# Mutating a nanobody against an Rrf2 family regulator

The target was an Rrf2 family transcriptional regulator from Burkholderiaceae.

Target sequence: MRLTDYTDYSLRVMLYLAVRGEGLATIQEISDAYGISKNHLMKVVQQLGELGWVDTVRGRNGGLRLFPASLELTVGQVVRATESDFALVGCFATDGGESRGCVIEPQCRLKGVLAAARDAFFAELDRHRLGELAEPASPLAALLGIRPVVPVRAESSPDDPSATAEPPSAAG

Starting nanobody, numbered sequentially along its chain: QVQLVESGGGLVQVGGSLRLSCVVSGSISSTAIMGWYRQAPGKRREMVADILSNGYTTYAGSVKGRFTISRDNAKKTSYLQMNNVKPEDTGVYYCRLLDRRSYWGQGTQVTVSS

All structures and binding outcomes described here were computed, and none was measured.

## Trial 1: Thr31His and Asn54Asp

With Thr31His in CDR1 and Asn54Asp in CDR2, the nanobody was predicted to bind far worse than the starting design, which remained the baseline. Thr31 had rested against target Leu51 and hydrogen-bonded to its backbone, while Asn54 had bonded to the backbone of target Arg80. The variant could not be placed reliably, and either mutation might have disrupted a backbone contact.

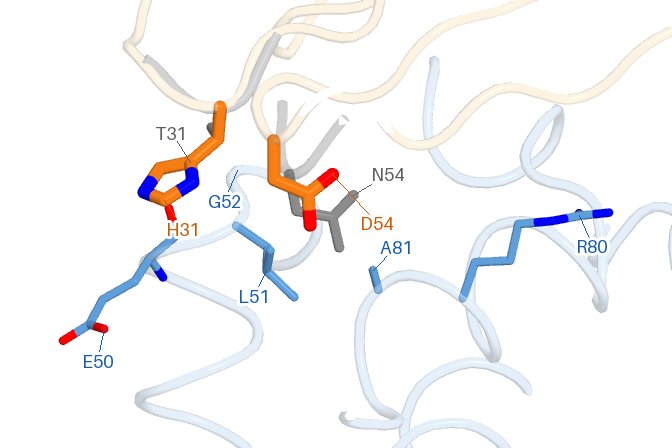
Thr31His and Asn54Asp overlaid on the baseline pose near target Leu51 and Arg80, with old side chains gray, new ones orange and target residues blue. Only one of the repeated predictions is pictured each time, with dashes for its possible hydrogen bonds; the description keeps to bonds found in a majority of the models.

## Trial 2: Thr58Leu

Thr58Leu, in CDR2, made predicted binding far worse and was discarded. Thr58 had hydrogen-bonded to target Arg80 and lain against both Arg80 and Asp126. No dependable pose emerged, but leucine's extra bulk and lack of a hydroxyl probably suited this charged patch poorly.

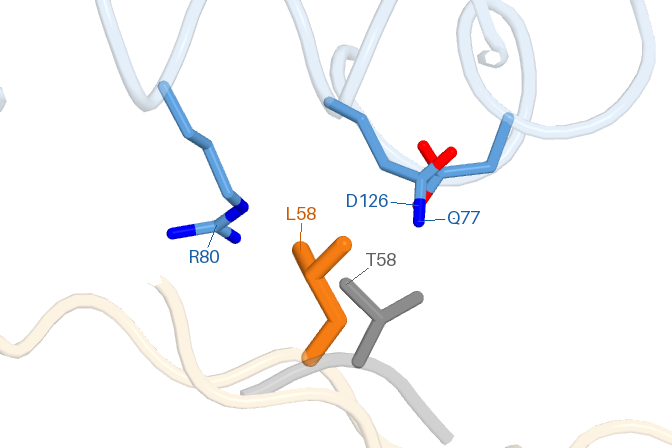
Thr58Leu beside target Gln77, Arg80 and Asp126.

## Trial 3: Tyr56Met and Leu98Ile

A variant combining Tyr56Met in CDR2 with Leu98Ile in CDR3 was predicted to bind far worse, so the baseline stood. Tyr56 had leaned on target Arg80, and Leu98 on target Ala69. The new contacts were uncertain. Losing an aromatic ring beside arginine could have mattered, as could moving the side-chain branch at position 98.

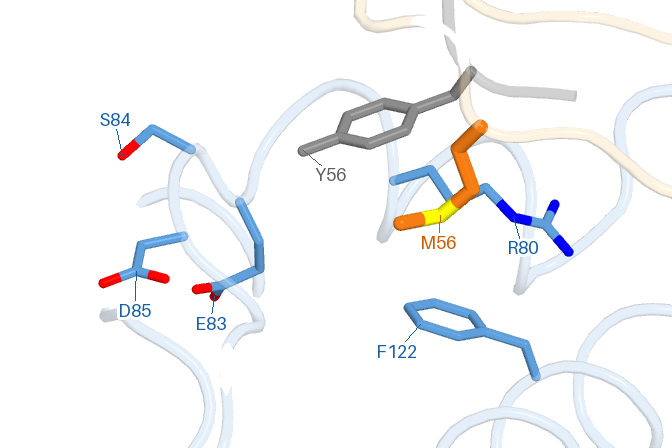
Tyr56Met near target Arg80, Ser84 and Phe122.

## Trial 4: Thr31Lys and Arg100Ile

Pairing Thr31Lys with the CDR3 mutation Arg100Ile worsened predicted binding, and neither was kept. In the baseline, Thr31 bonded to the backbone of target Leu51, and Arg100 lay against target Phe67. Lysine may have been too long for the first contact, or isoleucine too short for the second, but no trustworthy pose settled the question.

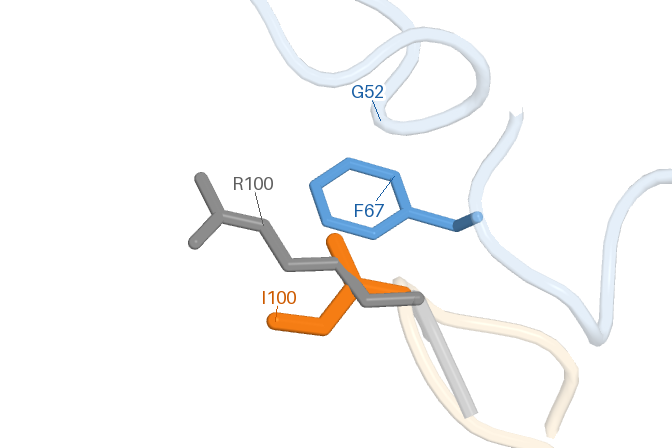
Arg100Ile beside target Gly52 and Phe67.

## Trial 5: Tyr56Glu and Arg100Gln

The nanobody carrying Tyr56Glu and Arg100Gln was predicted to bind far worse and was set aside. Glutamate might seem a natural partner for target Arg80, but it removed the ring that had rested there, while glutamine removed the cation beside target Phe67. The variant's placement was unresolved, leaving both losses as possible causes.

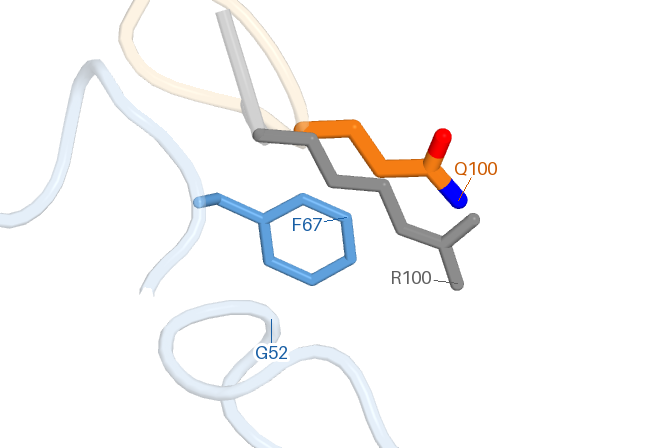
Arg100Gln overlaid on the baseline pose near target Gly52 and Phe67.

## Trial 6: Leu52Ala and Ser102Asp

Predicted binding was far worse with Leu52Ala in CDR2 and Ser102Asp in CDR3, and the baseline held. Leu52 had covered target Arg80 and Ala81, whereas Ser102 only grazed target Ala69 and Glu72. Alanine may have left a gap, and aspartate may have repelled Glu72, although there was no reliable pose to support either idea.

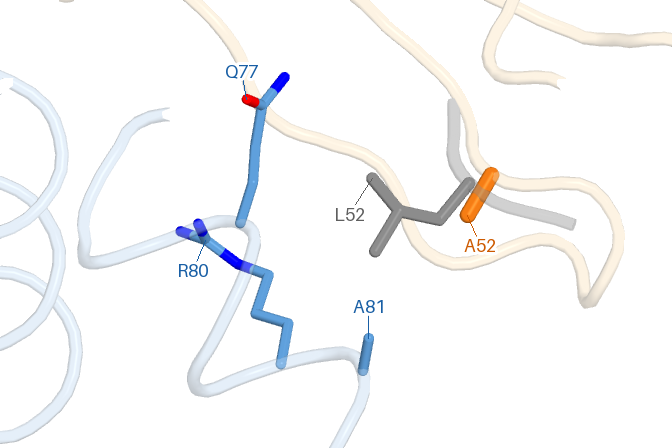
Leu52Ala overlaid on the baseline pose near target Gln77, Arg80 and Ala81.

## Trial 7: Leu52Ser and Tyr56Lys

Leu52Ser with Tyr56Lys gave a design predicted to bind far worse, and both were dropped. The original side chains had each pressed against target Arg80. Their replacements could not be located with confidence, but serine offered less packing surface, and lysine would have brought a positive charge toward the arginine.

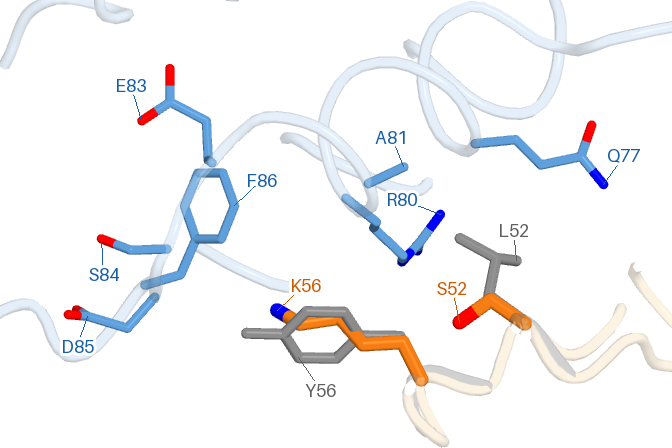
Leu52Ser and Tyr56Lys overlaid on the baseline pose near target Arg80, Ala81 and Phe86.

## Trial 8: Tyr103Phe

Tyr103Phe, in CDR3, left predicted binding about the same and was not adopted. Neither ring made a lasting contact with the target, which suggested that the hydroxyl was dispensable. Elsewhere, binder Thr58 lost its packing against target Arg80, as did binder Arg96 against target Glu72, without evident cost.

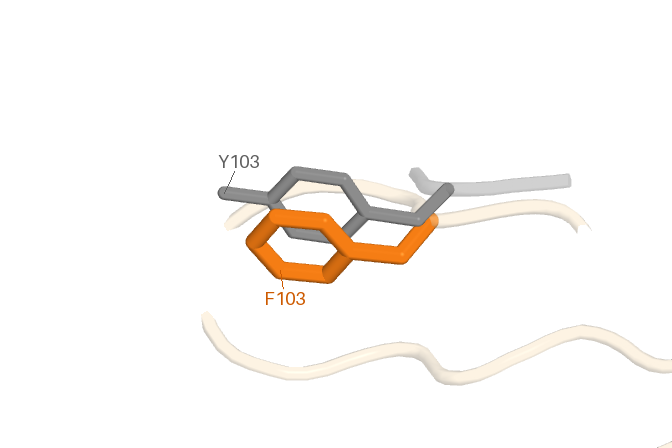
Tyr103Phe, with no target residue near enough to be drawn.

## Trial 9: Ile33Thr and Ser102Ile

With Ile33Thr in CDR1 and Ser102Ile in CDR3, the nanobody was predicted to bind far worse, leaving the baseline unchanged. Ile33 had only brushed target Leu73 and Gln77, and Ser102 had been equally peripheral at target Ala69 and Glu72. Such light contacts did not explain so large a loss, and the variant had no credible pose.

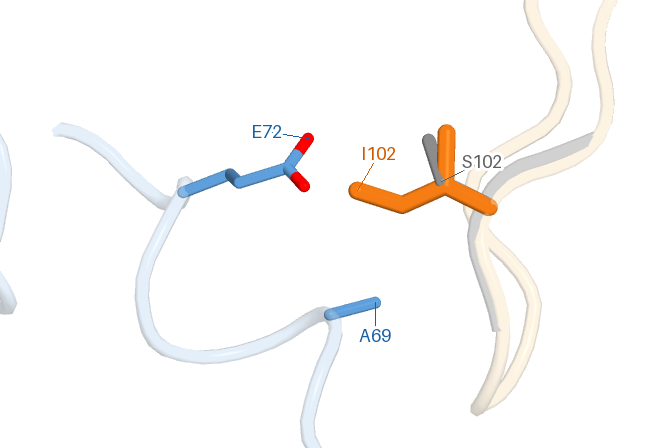
Ser102Ile overlaid on the baseline pose near target Ala69 and Glu72.

## Trial 10: Asn54Asp

On its own, Asn54Asp made predicted binding far worse and was rejected. The variant's contacts were uncertain, but the bond from Asn54 to the backbone of target Arg80 suggested a reason: an amide can donate a hydrogen bond to a carbonyl, whereas a carboxylate of similar shape cannot. This mutation could have accounted for the first trial's result, leaving the effect of Thr31His unknown.

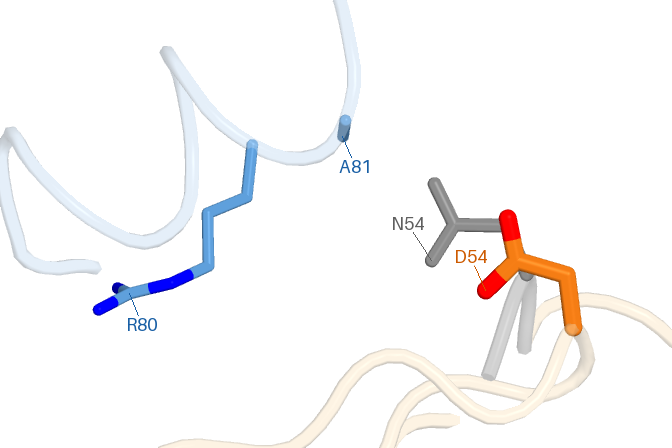
Asn54Asp overlaid on the baseline pose near target Arg80 and Ala81.

## Trial 11: Asp50Ser and Tyr56Gln

The CDR2 pair Asp50Ser and Tyr56Gln produced a variant predicted to bind far worse, and it went no further. Asp50 had hydrogen-bonded to target Gln77, which the shorter serine might not reach, and glutamine lacked tyrosine's flat face for target Arg80. No secure pose was found. Every nonaromatic replacement of Tyr56 had fared badly, though always alongside another mutation.

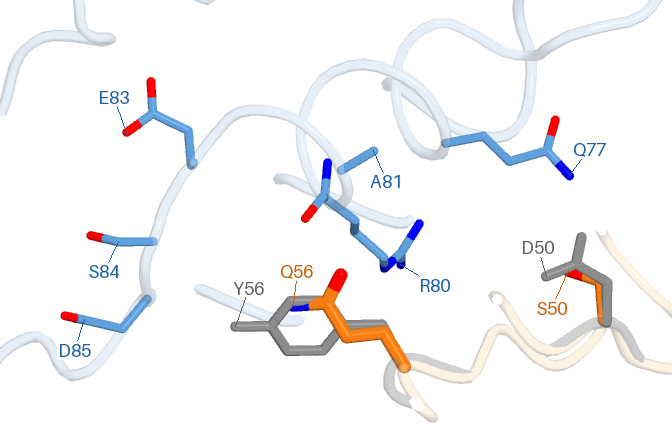
Asp50Ser and Tyr56Gln overlaid on the baseline pose near target Gln77, Arg80 and Ser84.

## Trial 12: Leu52Gln and Thr58Ser

The nanobody carrying Leu52Gln and Thr58Ser was predicted to bind better and became the baseline. Gln52 stayed against target Arg80, exchanged packing on Ala81 for packing on Gln77, and added a hydrogen bond to the Gln77 backbone. Ser58 gave up threonine's packing and its bond to Arg80, bonding to target Asp126 instead. These polar side chains seemed well matched to a polar helical surface, although their contributions could not be separated.

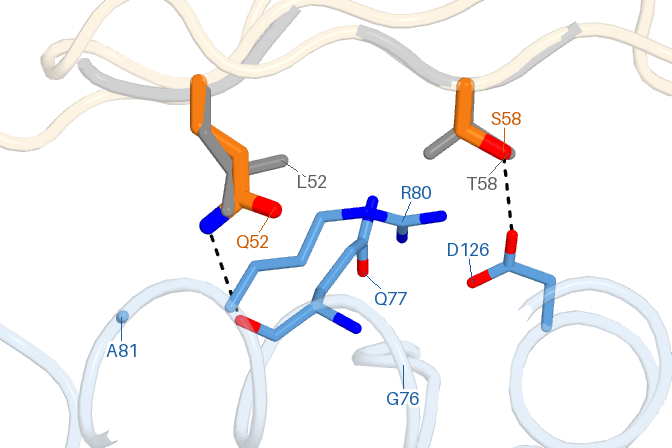
Leu52Gln and Thr58Ser near target Gln77, Arg80 and Asp126, with the old binder overlaid on the new pose.

## Trial 13: Ile33Met and Gln52Val

Adding Ile33Met and Gln52Val made little difference to predicted binding, so the baseline was retained. Ile33 by now rested on target Gln77, and methionine also reached Leu73. Val52 lost the bond to the Gln77 backbone and lay against target Arg80 and Ala81.

The pose shifted as well. Binder Asp50 gained a salt bridge to target Arg80, Asn54 gained a bond to the backbone of target Glu83, and Thr31 switched its backbone partner from target Leu51 to Glu50. Binder Leu98 lost its packing against target Ala69. Gains and losses apparently balanced.

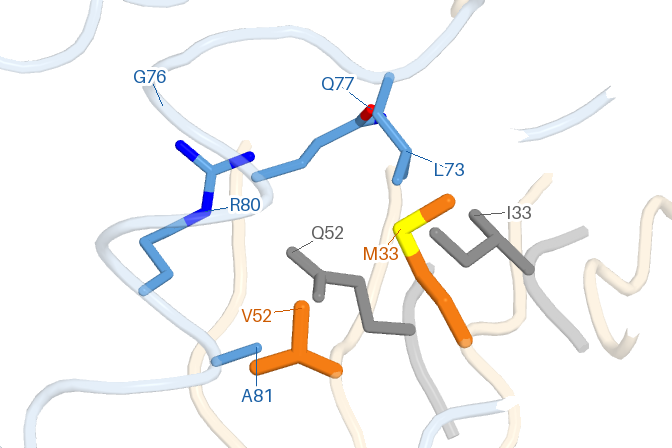
Ile33Met and Gln52Val beside target Leu73, Gln77, Arg80 and Ala81.

## Trial 14: Thr31Ala

The Thr31Ala variant was predicted to bind about as well as the baseline and was not carried forward. Alanine still touched target Leu51 but lost the hydrogen bond to its backbone, while binder Tyr56 gained one to the backbone of target Ser84. Either threonine's bond contributed little or the new one compensated.

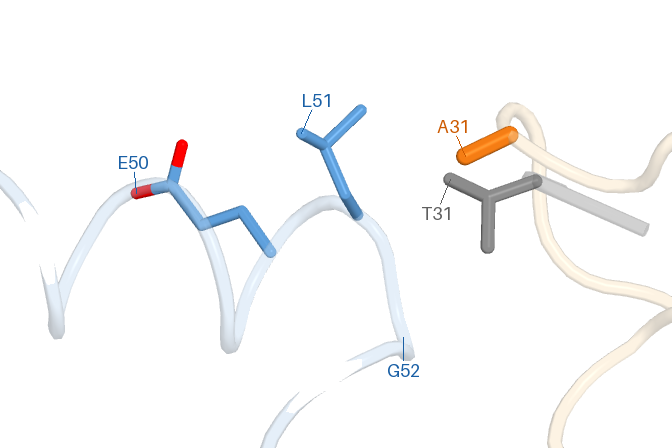
Thr31Ala beside target Glu50, Leu51 and Gly52.

## Trial 15: Tyr56Trp and Arg100Lys

Predicted binding was better with Tyr56Trp and Arg100Lys, and both entered the baseline. In a shifted pose, Trp56 kept the contact with target Arg80 and extended to Phe86 and Phe122. Lys100 did what arginine had done in the preceding baseline, lying against target Phe67 and bonding backbone to backbone with Ala69. The larger ring's reach into an aromatic patch was a plausible explanation, but neither mutation was tested alone.

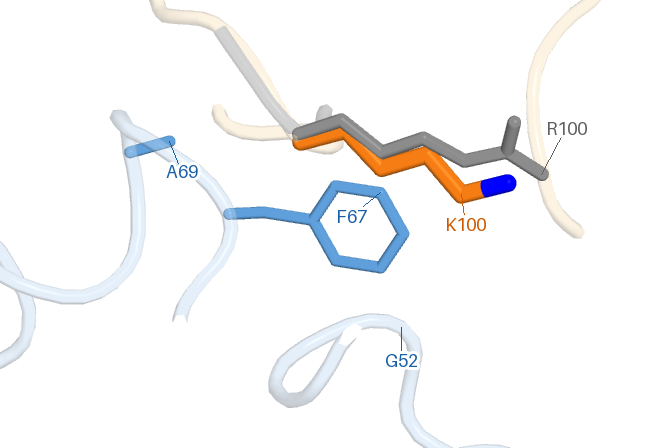
Arg100Lys beside target Gly52, Phe67 and Ala69.

## Trial 16: Ser102Ile

With Ser102Ile as the only mutation, the nanobody was predicted to bind better, and this design became the baseline. Where serine had skimmed target Ala69 and Glu72, isoleucine settled against both, probably burying more nonpolar surface. The pose moved, and binder Arg96 lost its salt bridge to Glu72 but also escaped the like charge of target Arg129. The result cast suspicion on Ile33Thr in trial 9, although the surrounding sequence had changed since then.

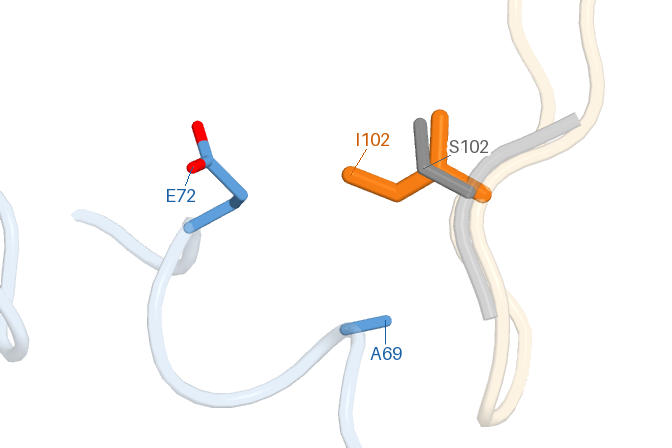
Ser102Ile beside target Ala69 and Glu72.

## Trial 17: Thr57Gln and Ser58Ala

Thr57Gln and Ser58Ala, both in CDR2, left predicted binding essentially unchanged and were not kept. Position 57 made only glancing contact with target Arg80 before and after. Ala58 lost the hydrogen bond to target Asp126, retaining faint contact with it and Arg80, while binder Tyr94 gained a bond to the backbone of target Pro168. Serine's bond therefore appeared either minor or replaceable.

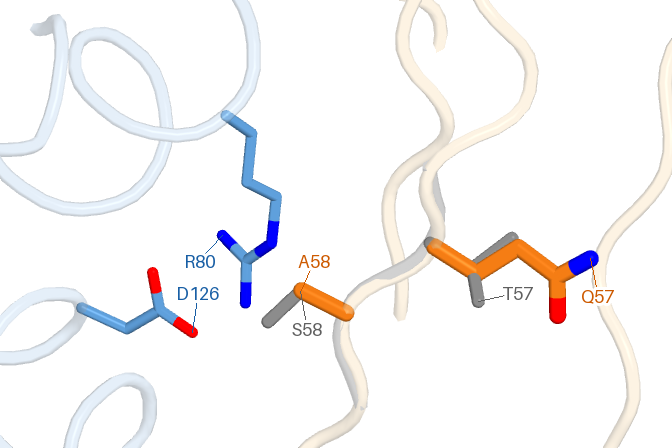
Thr57Gln and Ser58Ala near target Arg80 and Asp126, with the old binder overlaid on the new pose.

## The resulting design

The best design came from trial 16 and carried Leu52Gln, Tyr56Trp, Thr58Ser, Arg100Lys and Ser102Ile. It was predicted to bind far better than the starting nanobody, with moderate confidence in the modelled interface.

Final sequence: QVQLVESGGGLVQVGGSLRLSCVVSGSISSTAIMGWYRQAPGKRREMVADIQSNGWTSYAGSVKGRFTISRDNAKKTSYLQMNNVKPEDTGVYYCRLLDKRIYWGQGTQVTVSS

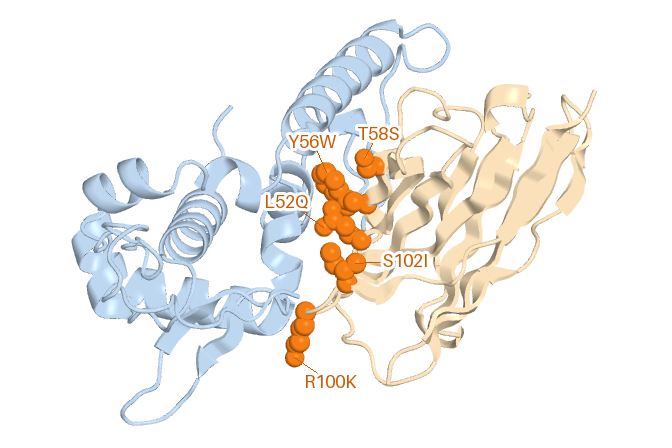
The whole final complex, with the target pale blue, the binder pale orange and the mutated side chains as orange spheres.

## What the predictions favored

The predictions favored a CDR2 fitted around target Gln77 and Arg80. Asp50 bonded to Gln77, and a neutral amide at 54 bonded to the Arg80 backbone. Position 52 appeared to need enough bulk to pack, as glutamine and valine provided. A large aromatic residue at 56 spanned target Arg80, Phe86 and Phe122, while a small residue at 58 fitted beside target Asp126.

CDR3 supplied aliphatic packing, with Leu98 on target Ala69 and Leu73, and Ile102 on Ala69 and Glu72. A long, basic side chain at 100 lay against target Phe67. In CDR1, threonine or alanine at 31 served beside target Leu51, and isoleucine or methionine at 33 beside Gln77. Framework Lys64 formed a salt bridge with target Asp119.

The clearest things to avoid were aspartate at 54 and leucine at 58, each of which alone made predicted binding far worse. More tentatively, because they were tried only in pairs, the predictions disfavored nonaromatic residues at 56, alanine or serine at 52, uncharged residues at 100 and threonine at 33.